# Side-chain changes in a minibinder against an archaeal TnsA domain protein

The target was the TnsA endonuclease N-terminal domain-containing protein from Archaeoglobus sulfaticallidus PM70-1, or possibly one domain of it: MPKSRRSLLKQTEHDEAVKKLASRYRRQHPSATVYADASGFLKPRMIGSHRPDIIVVFRNGRGRIIEIETEDTINTEHARAQARSFRGYANLKGFRFDVFLAENIV

The starting design was a minibinder of 93 residues: GESDEEEDELIQALAKIFMKIVLKKLKKAEKKDPDITRKEFRKIVEEAFEEKKEELGGGGISQFLWNLVKDIVEEAMDDYFIAWKKKQKKKKK

The two are predicted to dock like this:
Amino acid sequence: MPKSRRSLLKQTEHDEAVKKLASRYRRQHPSATVYADASGFLKPRMIGSHRPDIIVVFRNGRGRIIEIETEDTINTEHARAQARSFRGYANLKGFRFDVFLAENIV
Amino acid sequence: GESDEEEDELIQALAKIFMKIVLKKLKKAEKKDPDITRKEFRKIVEEAFEEKKEELGGGGISQFLWNLVKDIVEEAMDDYFIAWKKKQKKKKK
Repeated sequence: MPKSRRSLLKQTEHDEAVKKLASRYRRQHPSATVYADASGFLKPRMIGSHRPDIIVVFRNGRGRIIEIETEDTINTEHARAQARSFRGYANLKGFRFDVFLAENIV
Repeated sequence: GESDEEEDELIQALAKIFMKIVLKKLKKAEKKDPDITRKEFRKIVEEAFEEKKEELGGGGISQFLWNLVKDIVEEAMDDYFIAWKKKQKKKKK
């Protein structure tokens, strides 16, 4: 099968993982504000030229930035550029930054 | 799905275990220096989490679940720290 079919399946897996994890944060952390690039959520703000998949802002001022990648994308220059930008912002603001593989969430 | 409820229960159980560990470490640290700063408090929480996570190894628990447990514990411990500092101020007066 062509690479494009595999890429579409991985994109679907990515989008499902974003929504599943964001929903779990909302459910488990009702006092937090959860932004996610998924239906039913307010979109995360841009950080540099990139929009992270999930931002969680806790009541006490702590935050977490989460990027979700797939096996296809985790080692790309695009993913590295995003990670550098998000990690830099997180360090500046005292937020945590993490990258997860979608297959470990879904 | 069905696994979501099981993972939610696991998250809550782990959070309770970590709360006990952090409180024990805080009491030990208070004996050595009763004027613990916010930064020292956060370091205790971080160390307890990393120590226990290493002790349990991979344990079938994904990194995102560990991070979620950590976020729950830290929020609760931040509330605890605020109350604890208020109590110390009253004792000094």

The site was rich in arginine. A target helix presented K20, R24, Y25, R27 and Q28, followed by H29 and S31 in a loop. Nearby target strands carried R62, R64, R96 and D98, along with the aromatic F58 and F100. The binder laid its third helix across this surface, with further contacts from its first and second helices. Nothing was tested at the bench, and all structures and effects on binding were computed.

1. The first candidate combined D4E, D8Y and R42W. In the binder's first helix, D4 had formed salt bridges with target K20 and R24, and D8 had engaged R24, R27 and Q28. In the second helix, R42 had rested against the like-charged target R62. The result was a poorer predicted binder than the start. It could not be placed reliably on the target, and no single change could be blamed.

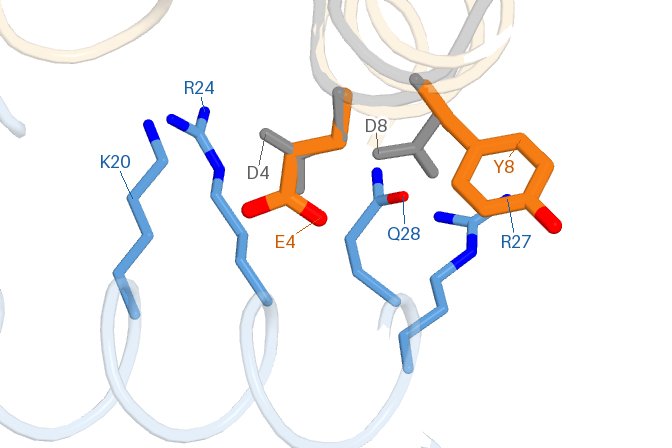
D8Y and D4E are shown near target K20, R24, R27 and Q28, with old side chains in gray, new ones in orange and target residues in blue. In every panel, a dashed line is a polar contact in that particular model; the description keeps to bonds found in a majority of the models.

2. L68D replaced a third-helix leucine that had lain against target R24 and Y25. This made a poorer predicted binder than the starting design. Its position on the target was uncertain, but in this version of the interface a carboxylate may not have repaid the loss of nonpolar contact.

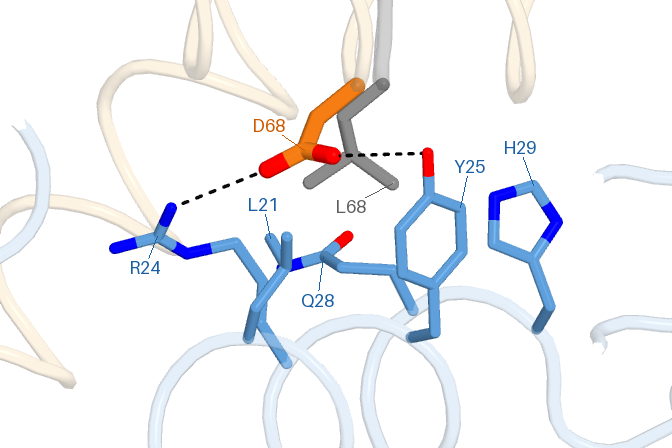
L68D is shown among target L21, R24, Y25, Q28 and H29.

3. L68Y put an aromatic ring at the same position, while E7Q neutralized a first-helix glutamate that had paired with target R24. The candidate was a much poorer predicted binder than the start. No dependable complex emerged, leaving crowding by the tyrosine and loss of the charge as possible causes.

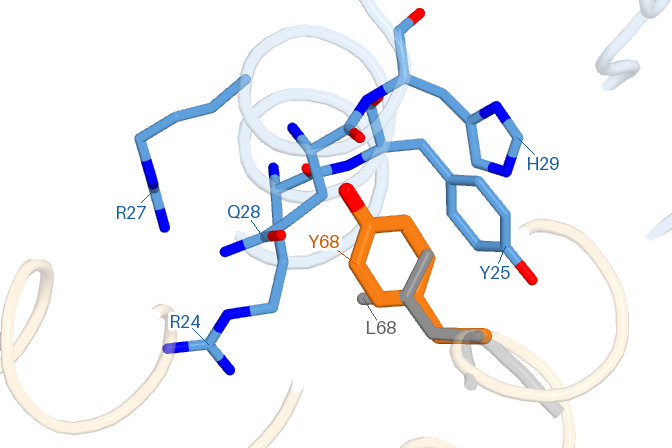
L68Y is overlaid on the earlier design's pose, beside target R24, Y25 and H29.

4. F64H altered a third-helix phenylalanine that had nestled against target L21, F100, N104 and I105. Compared with the start, it gave a much poorer predicted binder. The binding arrangement was unresolved, though the design may at this stage have depended on the larger, more hydrophobic ring.

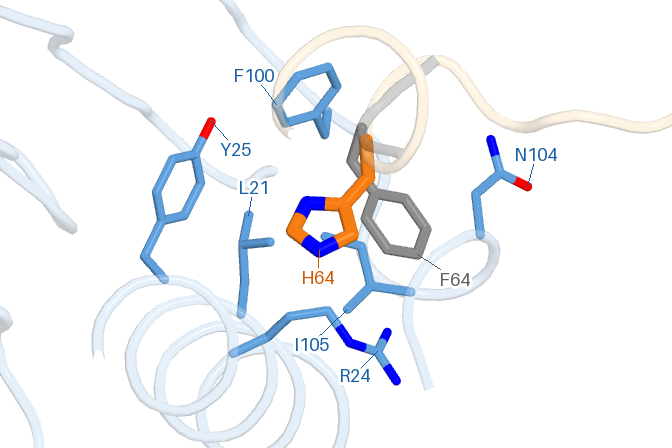
F64H is overlaid on the earlier design's pose, near target L21, F100, N104 and I105.

5. E74D shortened a third-helix acid that had formed salt bridges with target R62 and R96. This was a much better predicted binder and became the best design so far. D74 held only R62, and binder E46 also let go of target R96. Meanwhile, binder R42 and D79 gained hydrogen bonds to target N60, and binder N67 to target R64. The shorter side chain may have let its neighbors settle more favorably.

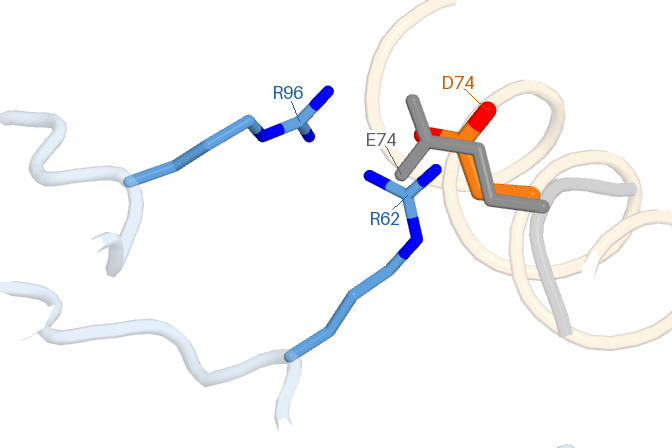
E74D is shown with target R62 and R96.

6. K70E and I72S came together in the third helix, where K70 had sat near the like-charged target R96 and I72 had leaned on target Q28 and H29. The pair yielded a better predicted binder than the best design so far, and both were kept. E70 formed salt bridges with target R64 and R96, while S72 made little contact. Turning repulsion into attraction was the likely benefit, although neither change was tried alone.

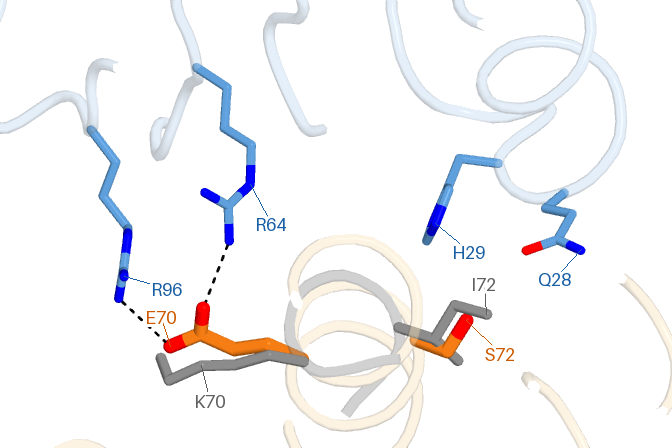
K70E and I72S are shown with target Q28, H29, R64 and R96.

7. E70Y replaced the glutamate bridging target R64 and R96, and G1N altered the binder's first residue, which had no lasting contact. A much poorer predicted binder resulted. Y70 still lay against R96 but could not form salt bridges, and N1 stayed free of the target. This suggested that charge mattered at binder position 70, though G1N could not be excluded.

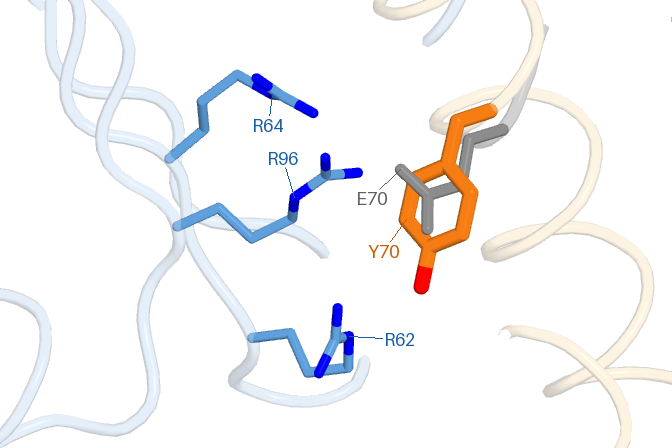
E70Y is shown beside target R62, R64 and R96.

8. F64E and L68P changed the binder residues that had covered target F100 and I105, and R24 and Y25, respectively. Against the best design so far, this was a poorer predicted binder. E64 remained on the hydrophobic patch and P68 on Y25, but binder D4 lost hold of target K20 and R24. A charge in nonpolar surroundings and a proline within a helix were both plausible costs.

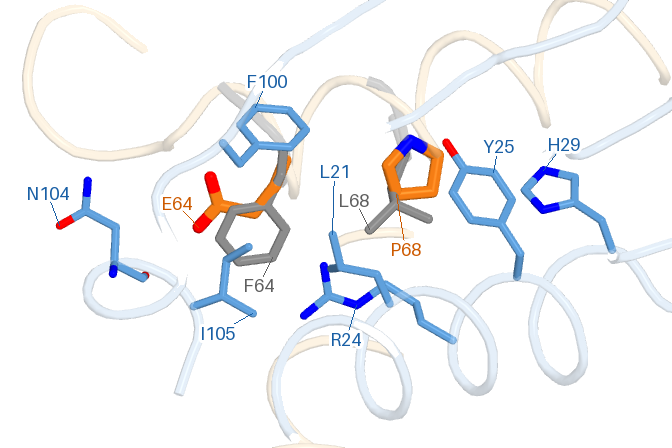
F64E and L68P are shown with target residues including R24, Y25, F100 and I105.

9. N67F replaced a third-helix asparagine that had touched target R64 and hydrogen-bonded to D98. The change produced a much poorer predicted binder. The ring lay against target R64, D98 and F100, but the hydrogen bond was gone, as was the salt bridge from binder E70 to target R64. Extra packing apparently could not replace those polar interactions.

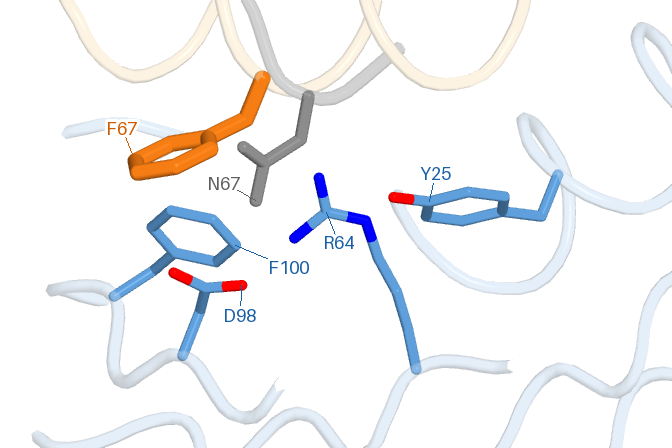
N67F is shown among target Y25, R64, D98 and F100.

10. D4G removed the first-helix side chain that had paired with target K20 and R24. This candidate was a much poorer predicted binder than the best design so far. G4 retained only a backbone hydrogen bond to R24. Losing an acid with nothing to take its place probably hurt, and glycine may also have loosened the helix.

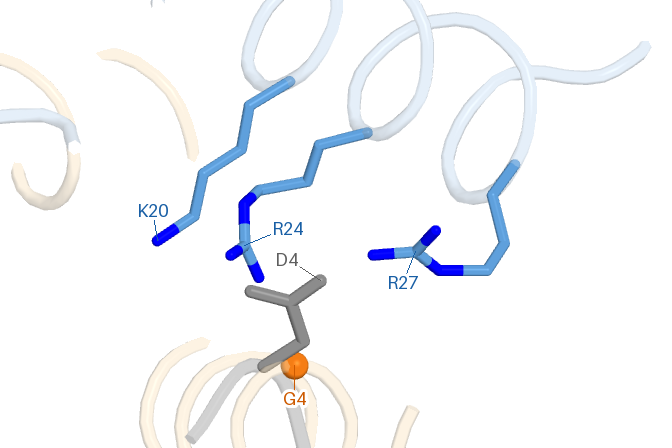
D4G is shown near target K20, R24 and R27.

11. E2Y, D8E and E75K were made together. Binder E2 had no regular partner, D8 had engaged target R24, R27 and Q28, and E75, in the third helix, had hydrogen-bonded to target H29 and S31. The combination was a much poorer predicted binder. Y2 found no partner, E8 kept only R27, and K75 scarcely reached H29 and S31. The losses at either position 8 or position 75 could have been responsible.

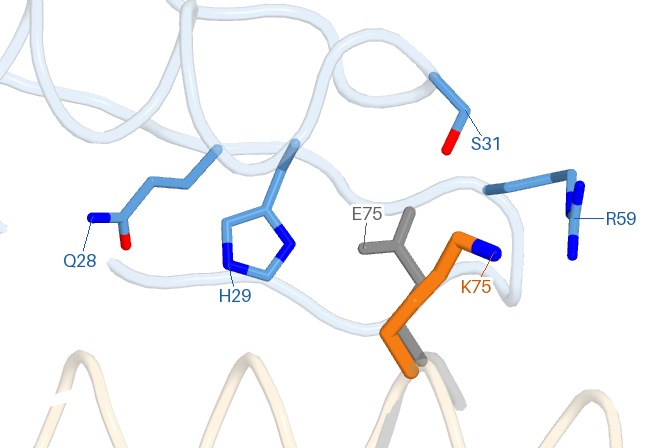
E75K is shown with target Q28, H29, S31 and R59.

12. G1I, R42G and Q63E formed the next candidate. Binder G1 had made no persistent contact, R42 had grazed target N60, and Q63, in the third helix, had rested on target F100. Together they gave a poorer predicted binder. E63 kept that contact, I1 and G42 were unengaged, and binder D71 stopped packing against target R64. These small shifts did not clearly explain the result.

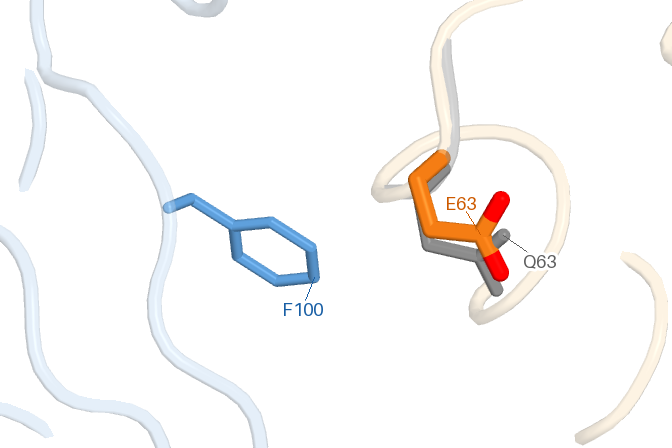
Q63E is shown next to target F100.

13. D8Y was paired with Q63S, replacing the binder's partner for target R24, R27 and Q28 and the glutamine on target F100. The outcome was a much poorer predicted binder. Y8 touched only Q28, S63 hardly reached F100, and binder E7 no longer packed against target R24. Every candidate altering D8 had fared badly, which suggested a preference for aspartate, although other changes were always present.

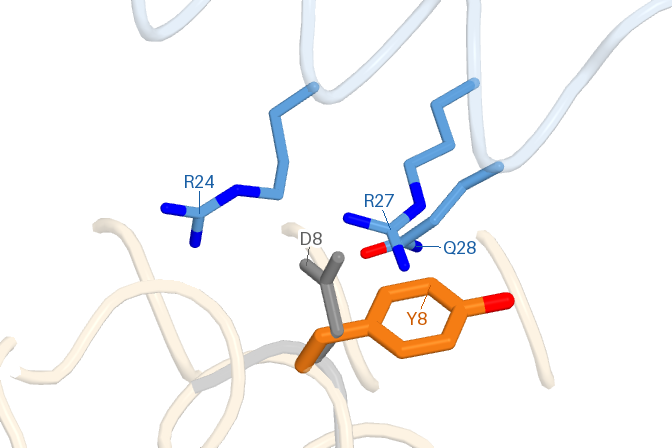
D8Y is shown beside target R24, R27 and Q28.

14. E75R, on its own, reversed the charge of the binder glutamate that had hydrogen-bonded to target H29 and S31. It was a much poorer predicted binder than the best design so far. No trustworthy placement was found. As with the earlier lysine, a positive side chain probably suited neither these loop partners nor the basic surface around them.

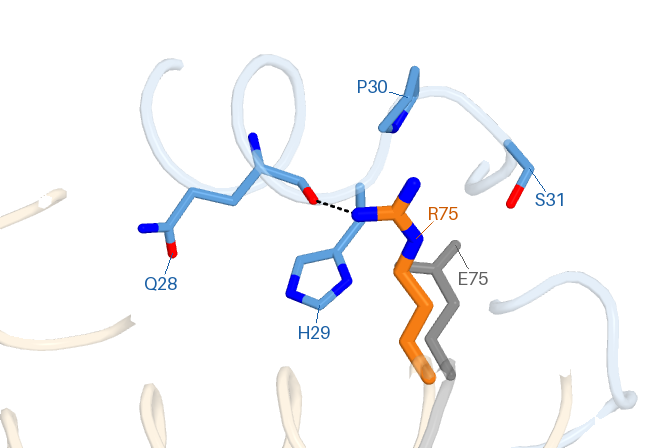
E75R is shown near target Q28, H29, P30 and S31.

15. F64H was tried again, now on a design carrying E74D, K70E and I72S, in which the phenylalanine touched target F100 and I105. It gave a better predicted binder and was carried forward. H64 preserved that packing, and binder Q12 gained a hydrogen bond to target Q28. The contacts did not fully explain the reversal from candidate 4, but the intervening changes may have reduced the reliance on a hydrophobic ring.

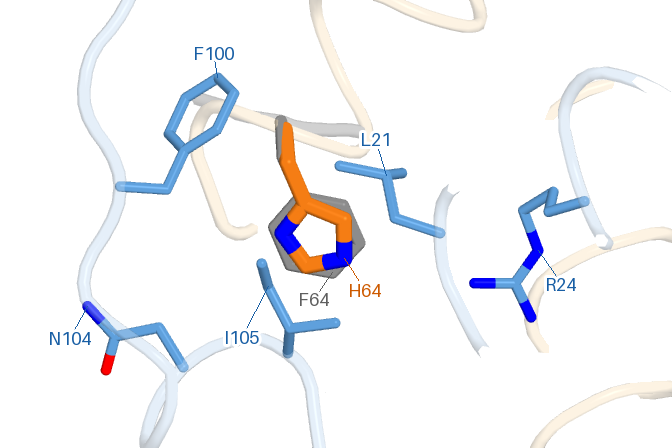
F64H is shown with target L21, R24, F100, N104 and I105.

16. L68D also returned, replacing the leucine that still lay against target R24 and Y25. The candidate was about as good a predicted binder as the best design so far and was not kept. D68 formed a salt bridge with R24, touched Y25 and Q28, and hydrogen-bonded to H29, while binder D4 lost target K20 and R24. The gains and losses may have roughly cancelled.

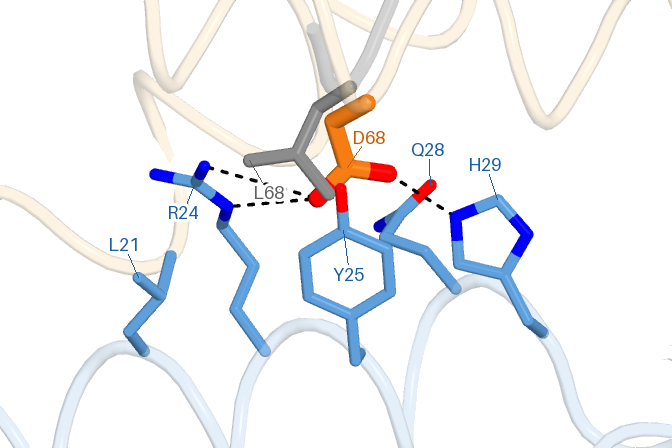
L68D is shown beside target L21, R24, Y25, Q28 and H29.

17. G58E, L68D and D78Y were combined. Binder G58 had sat in a loop without a stable target contact, L68 against target R24 and Y25, and D78, in the third helix, against target N60. This was a better predicted binder, and all three changes were kept. D68 again engaged R24, Y25 and H29 as binder D4 let go, Y78 rested on N60, and E58 found no partner. Since L68D alone had been neutral, the gain presumably involved G58E or D78Y, perhaps through added negative charge or broader packing.

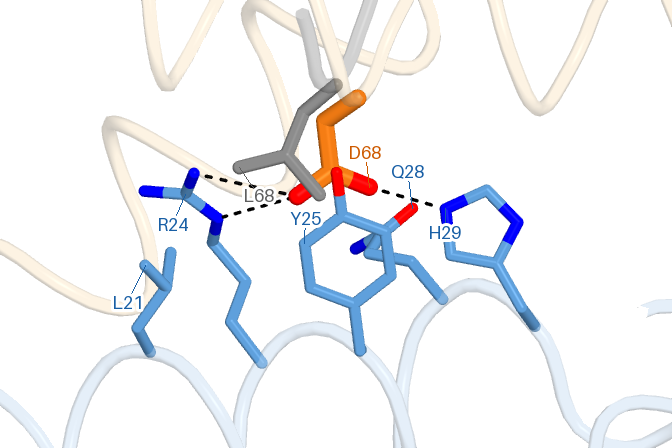
L68D is shown with target L21, R24, Y25, Q28 and H29 around it.

Candidate 17 was the best design overall and a much better predicted binder than the start, with a confidently modelled interface. It carried G58E, F64H, L68D, K70E, I72S, E74D and D78Y.

Its sequence was: GESDEEEDELIQALAKIFMKIVLKKLKKAEKKDPDITRKEFRKIVEEAFEEKKEELGEGGISQHLWNDVEDSVDEAMYDYFIAWKKKQKKKKK

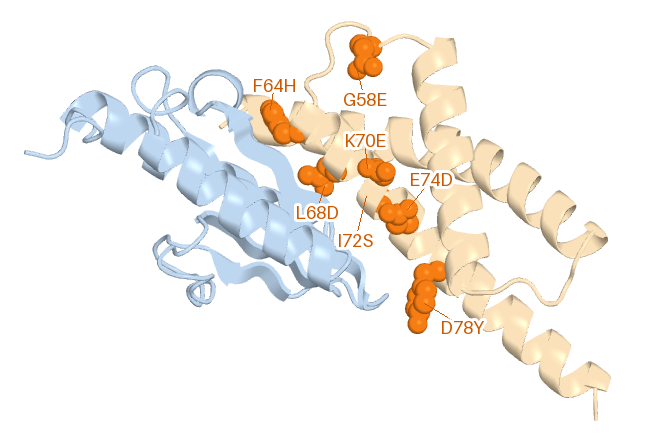
The whole final complex is shown with the target in pale blue, the binder in pale orange and the side chains that differ from the start as orange spheres.

The predictions favored a binder whose third helix presented acids to the target's arginines. Aspartate was clearly preferred to glutamate at binder position 74, facing target R62 and R96, while binder E70 and D71 paired with target R64 and R96. Hydrogen bonding also appeared important, with glutamate at position 75 for target H29 and S31, and asparagine at 67 for target D98. In the first helix, acids at 4, 7 and 8 met target K20, R24 and R27, although D4's contacts seemed dispensable once binder D68 reached R24.

Other preferences depended on the rest of the design. Binder position 64 favored a ring against target F100 and I105, first phenylalanine and later histidine, and position 68 accepted aspartate in place of leucine only after other changes. The predictions argued against a positive charge at 75, phenylalanine at 67 and glycine at 4. With less certainty, because the changes came in combination, they also disfavored tyrosine at 8, 68 or 70, glutamate at 64 and proline at 68.